Client: What is the target?

Consultant: It is a protein from Pseudomonadota bacteria with a TetR-type helix-turn-helix domain. The site spans a loop and the helices around it.

Client: Here is the target sequence: MEIARGIISAKGLRSLKVRDVAEAAGCSIGSVYNEFGDFDGVILTVNRETVQALTARLRGVPAEDPVRQLYGLAETYLDFFAAHANLLRSLFEHRMEDDRPYPDDILQMVMDAFALMHPPLVRLLPDADDVKIALLSRTLFSAVHGIISLGLEERMVAVPSQMLRQQIEQFVDTHLRGLGILPVGAPLSR

And here is the starting minibinder: MTKKERRKAEAIRELRKAAKKLVELRDKVSGSSEFMYRIFAQYEARENGVTKKEFRKIMREAKK

How do they meet?

Consultant: Every structure and binding effect I describe is computed, not measured. The binder's second helix lies against a largely hydrophobic surface that includes the target's Phe92, Tyr102, Leu107 and Met111. Its third helix faces the target's loop around Asp99 and Pro101. Changes always refer to the binder, and residues numbered above 64 always belong to the target. Each trial is compared with the parent sequence, the best design up to that point.

Client: Does F40N+Q42M+F55L+R60Q favour binding or disfavour it?

Consultant: It is predicted to disfavour it strongly. In the parent sequence, Phe40 lies against the target's Met111, Phe114 and Arg138, and Gln42 hydrogen-bonds to the Tyr102 backbone. Phe55 touches Pro101, and Arg60 touches Asp99. The variant has no reliable placement on the target. Asparagine offers little nonpolar surface and methionine cannot replace glutamine's amide, so either could contribute.

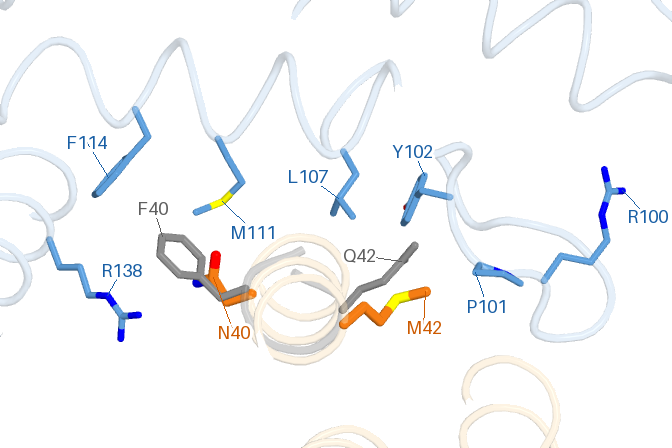
Q42M and F40N overlaid on the parent pose near Tyr102, Met111 and Phe114, with old side chains gray, new ones orange and target residues blue. Here and below, any dashes link polar atoms that lie close in one sampled model; some don't hold up in repeat predictions, and the text doesn't count them.

Client: Does E34Y+F55Y+K63R disrupt the binder's association with the target?

Consultant: No, association is predicted to be promoted, and this becomes the parent sequence. Tyr34 rests against the target's Arg95, replacing a salt bridge. Tyr55 keeps a ring on Pro101, while Arg63 touches Asp98 where lysine paired with Asp99. Elsewhere, the binder's Met36 reaches Phe114 and Arg26 reaches Arg95, though Arg56 loses a hydrogen bond. Added packing may outweigh the lost polar contacts, but no single change can take the credit.

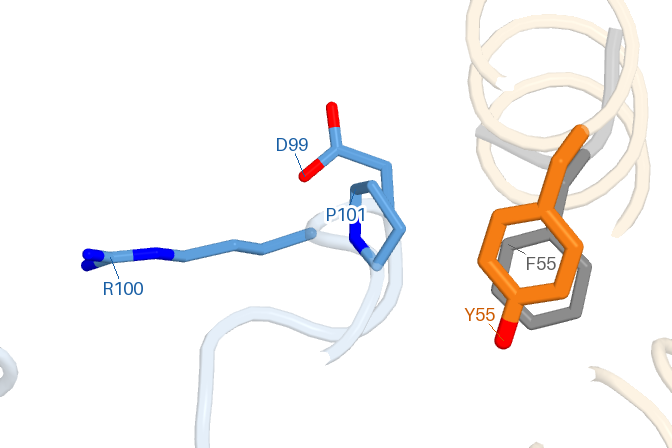
F55Y beside the target's Asp99, Arg100 and Pro101.

Client: What happens to binding in the S30W+I39N+R60K variant?

Consultant: It is expected to fall sharply, and no dependable complex emerges. The binder's Ser30 only grazes Arg95, and lysine preserves the charge with which Arg60 pairs with Asp99. Ile39, however, nestles among the target's Tyr102, Leu107, Val110 and Met111. Burying a polar amide there is a plausible cost, although the bulky tryptophan may also interfere.

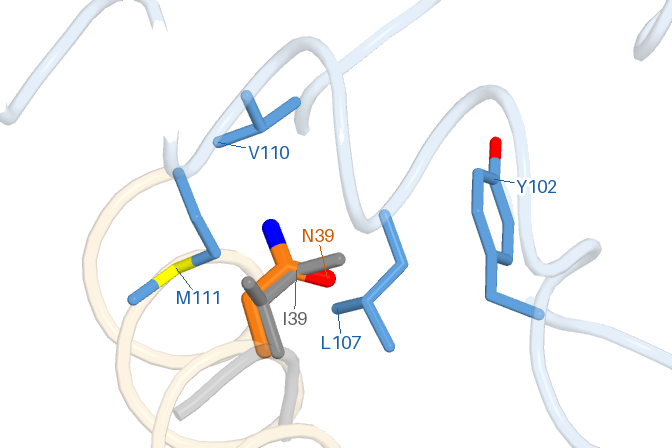
I39N among the target's Tyr102, Leu107, Val110 and Met111.

Client: Does A9K+G31P favour binding or disfavour it?

Consultant: It heavily disfavours it in the prediction, leaving the binder's position uncertain. Ala9, in the binder's first helix, has no lasting target contact, and Gly31, at the start of the second, just brushes Phe92 and Arg95. Such sparse contacts do not explain the loss. Either change might affect the binder's own fold.

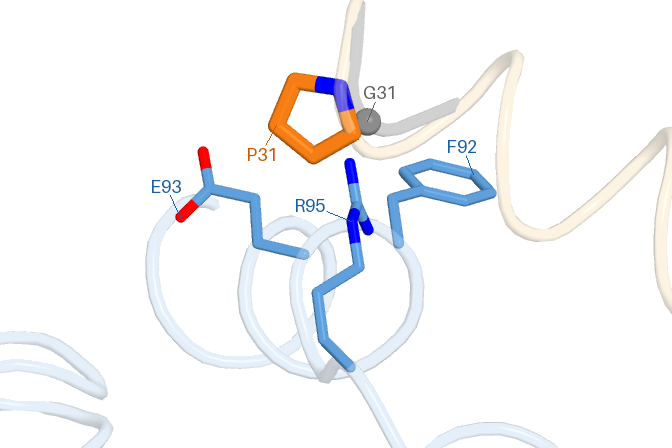
G31P overlaid on the parent pose near the target's Phe92, Glu93 and Arg95.

Client: Does G31E+I39L+F40Y+R60K disrupt association?

Consultant: Yes, the predicted disruption is severe, with no convincing bound arrangement. Leucine reshapes the binder side chain facing Leu107 and Val110, and tyrosine adds a hydroxyl to the ring against Met111 and Phe114. Glutamate adds charge near Phe92, and lysine shortens the partner of Asp99. The hydrophobic surface may demand a close fit, but these effects cannot be separated.

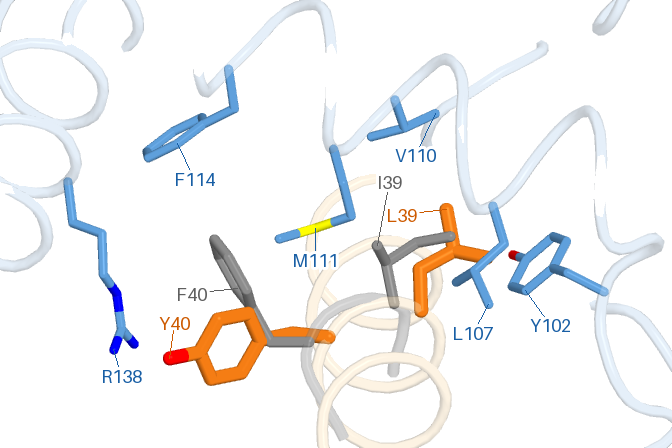
I39L and F40Y overlaid on the parent pose near the target's Leu107, Val110, Met111 and Phe114.

Client: What happens to binding with F35L+R46V+K52R+R63N?

Consultant: It likely drops a long way, and the modelled complex is unreliable. The binder's Phe35 normally fits against Leu91, Phe92, Tyr102 and Val110, a space leucine would fill less fully. Arg46 forms a salt bridge with Asp104 and a hydrogen bond with Gln108, both impossible for valine. The other changes alter the binder's contacts with Pro101, Asp104 and Asp98.

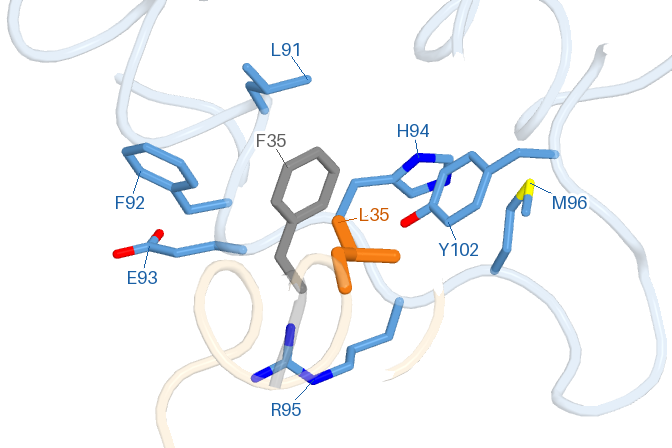
F35L overlaid on the parent pose near the target's Leu91, Phe92 and Tyr102.

Client: Does Y43L+R56H+R63L favour binding or disfavour it?

Consultant: The prediction disfavours it by a wide margin and finds no trustworthy pose. In the parent sequence, Tyr43 covers the target's Leu107 and Met111, Arg56 pairs with Asp99 and touches Pro101, and Arg63 meets Asp98. Losing an aromatic ring along with positive charge beside the acidic loop may account for it.

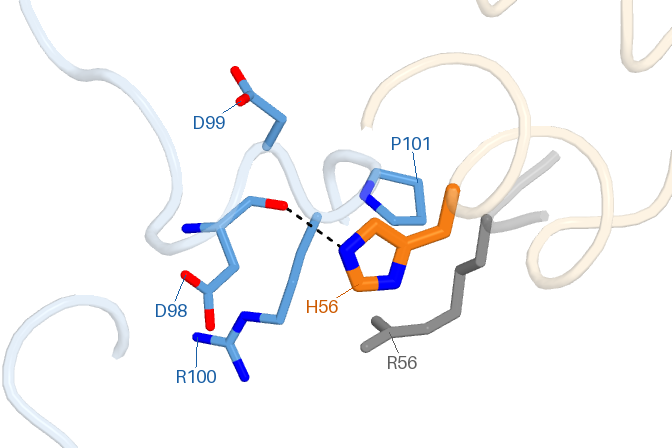
R56H beside the target's Asp98, Asp99, Arg100 and Pro101.

Client: Does K4A+D27G+G31P+Y34D disrupt association?

Consultant: No, the prediction is that association improves, so this is the new parent sequence. Binder positions 4 and 27 have no stable target contact before or after. Pro31 now sits against the target's Phe92 and Glu93, with its backbone hydrogen-bonded to Arg95, and Asp34 forms a salt bridge with Arg95. The binder's Arg38 moves from Arg100 and Tyr102 toward the like-charged Arg95, while Arg56 regains its hydrogen bond to Asp98.

Proline often suits the start of a helix. Since it is accommodated here, the earlier A9K+G31P loss may reflect Lys9 or the different neighbouring residues.

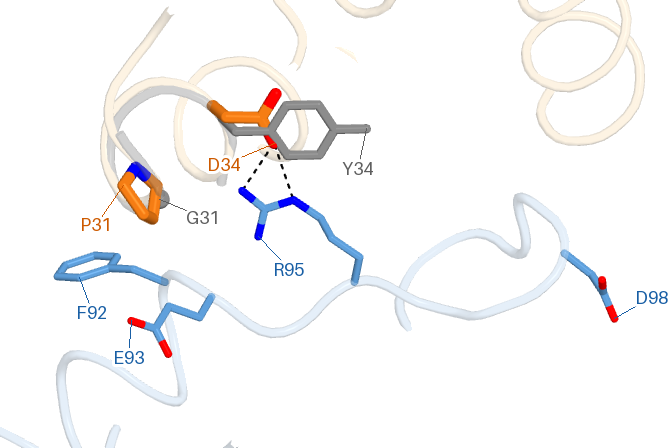
G31P and Y34D near the target's Phe92, Glu93 and Arg95.

Client: What happens to binding with R38E+I39L?

Consultant: It is predicted to go down steeply. Glu38 leaves the target's Arg95 for Tyr102, and the binder's Asp34 no longer packs against Arg95. Leu39 touches the same residues as isoleucine. Removing a like-charge pairing sounds helpful, so the contacts explain little. Glutamate may sit poorly near the acidic loop, or leucine's shape may fit less well.

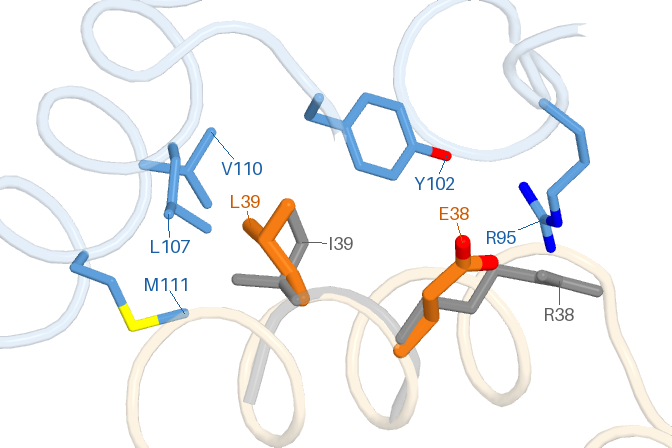
I39L and R38E near the target's Arg95, Tyr102, Leu107 and Met111.

Client: Does R46Q+K52M favour binding or disfavour it?

Consultant: It is expected to disfavour it greatly, and the binder has no settled placement. Arg46 and Lys52 both form salt bridges with the target's Asp104 in the parent sequence. Neutral replacements leave that carboxylate without either partner, which is a likely reason.

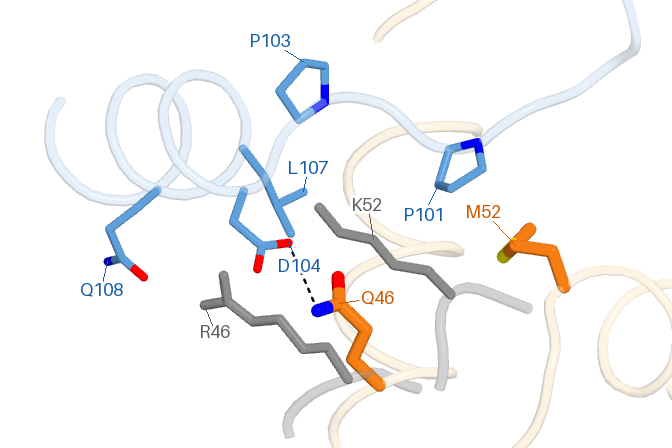
R46Q and K52M near the target's Pro101, Asp104, Leu107 and Gln108.

Client: Does F35E+R46Q disrupt association?

Consultant: Yes, drastically in the prediction, which yields no credible complex. Glutamate puts a charge where the binder's Phe35 meets the hydrophobic Leu91, Phe92 and Val110, and glutamine again removes a salt bridge to Asp104. Both look costly, but neither is tested alone.

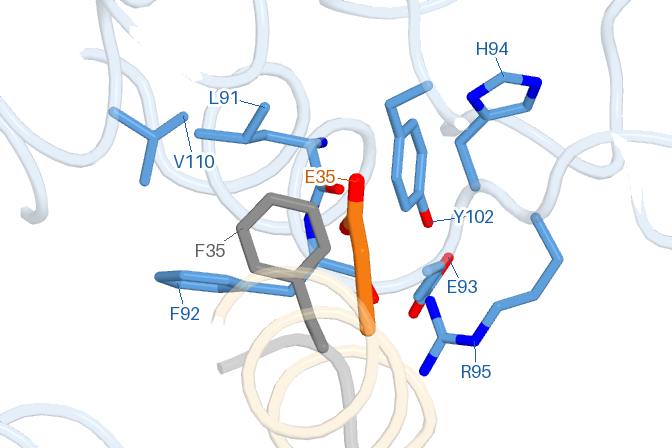
F35E overlaid on the parent pose near the target's Leu91, Phe92, Tyr102 and Val110.

Client: What happens to binding with R60E+R63Q?

Consultant: It likely goes down, though less dramatically. The binder's Arg60 touches Asp99, whereas Glu60 makes no sustained contact. Gln63 offers Asp99 a hydrogen bond in place of a salt bridge, and the binder's Arg56 stops packing against it. This suggests that the acidic loop prefers positive charge nearby.

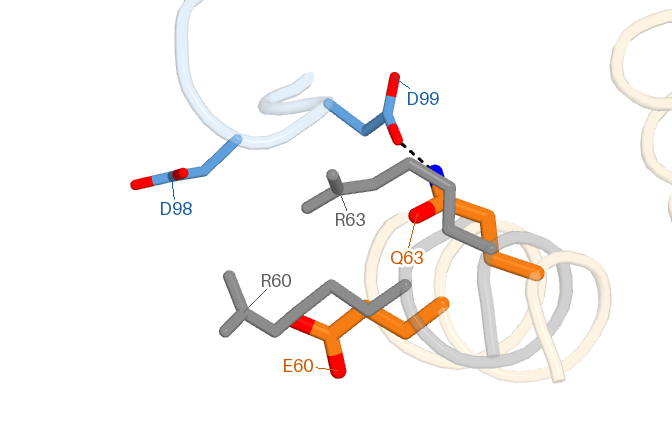
R63Q and R60E beside the target's Asp98 and Asp99.

Client: Does R56W+K64Q favour binding or disfavour it?

Consultant: It is predicted to favour it, and the variant becomes the parent sequence. Trp56 gives up arginine's salt bridge with the target's Asp98 but keeps the hydrogen bond to its backbone, and lies along Asp98, Arg100 and Pro101. The binder's Arg63 gains a hydrogen bond to that backbone too, and Arg38 pairs with Asp99, although some packing on Asp99 is lost. Position 64 stays clear of the target, so the broad indole ring is the likelier contributor.

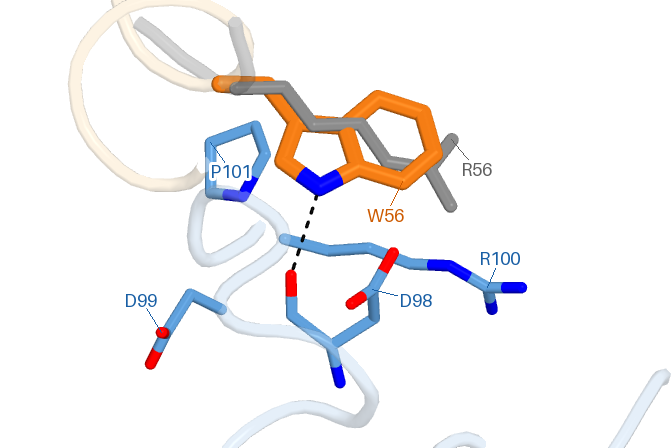
R56W beside the target's Asp98, Asp99, Arg100 and Pro101.

Client: Does S32L+R38V+F40E+Y55T disrupt association?

Consultant: Yes, a major disruption is predicted, with the pose left unresolved. Leucine cannot make Ser32's hydrogen bond to the target's His145, and valine cannot make Arg38's salt bridge to Asp99. The binder also loses the rings that meet Met111, Phe114 and Pro101. Any of these could matter.

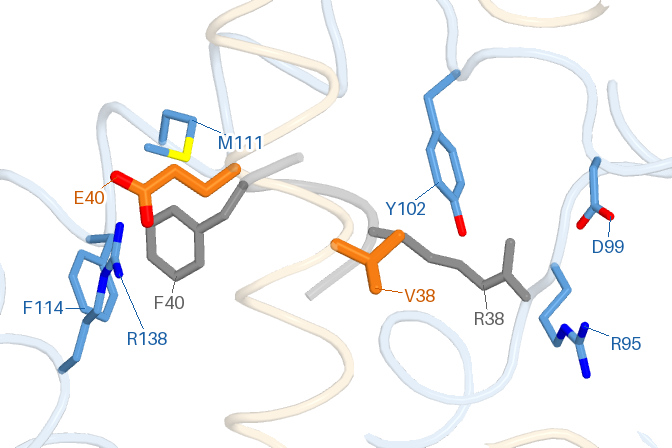
F40E and R38V overlaid on the parent pose near the target's Arg95, Asp99, Met111 and Phe114.

Client: What happens to binding with R26D+Q42R+R46K?

Consultant: It is expected to decline markedly, again without a dependable pose. Aspartate reverses the charge of the binder's Arg26, which now pairs with Asp99. Arginine may be too long for Gln42's hydrogen bond to the Tyr102 backbone, and lysine may not span Asp104 and Gln108 as Arg46 does.

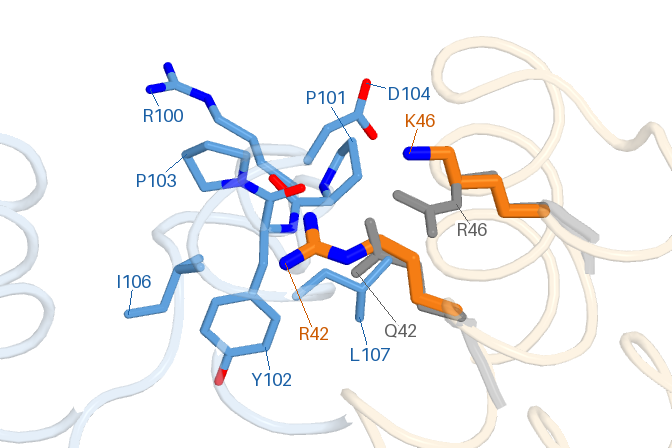
Q42R and R46K overlaid on the parent pose near the target's Pro101, Tyr102, Asp104 and Leu107.

Client: Which design is best overall?

Consultant: The one carrying K4A+D27G+G31P+E34D+F55Y+R56W+K63R+K64Q relative to the start. Its predicted binding is far better, and its interface is modelled with confidence.

Its sequence is: MTKAERRKAEAIRELRKAAKKLVELRGKVSPSSDFMYRIFAQYEARENGVTKKEYWKIMREARQ

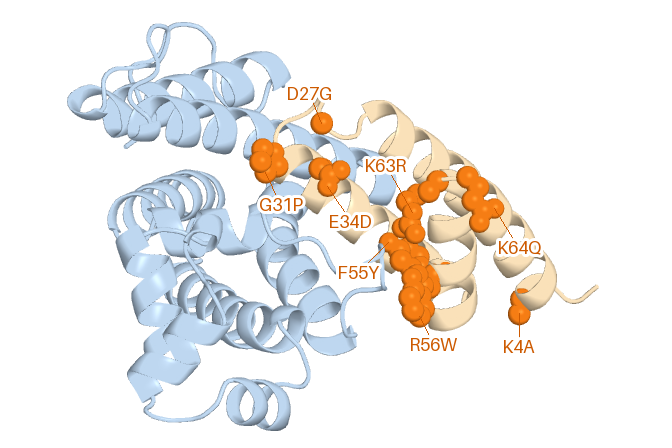
The final complex, with the target pale blue, the binder pale orange and side chains that differ from the start as orange spheres.

Client: What does this target want from a binder?

Consultant: The predictions favour a hydrophobic core of binder Phe35, Ile39, Phe40 and Tyr43 against the target's helices and Tyr102. Around it, they favour Ser32 bonded to His145, Gln42 bonded to the Tyr102 backbone, and Arg46 reaching Asp104 and Gln108. Pro31 and Asp34 suit the region of Glu93 and Arg95. Along the target's loop, they favour aromatic rings at binder positions 55 and 56, with arginines at 26, 38 and 63 near Asp98 and Asp99.

They argue against polar or smaller side chains in the core, acidic ones facing those aspartates, and removing the positive partners of Asp104. Because every trial combines changes, these preferences are inferred from groups and remain unproven for individual residues.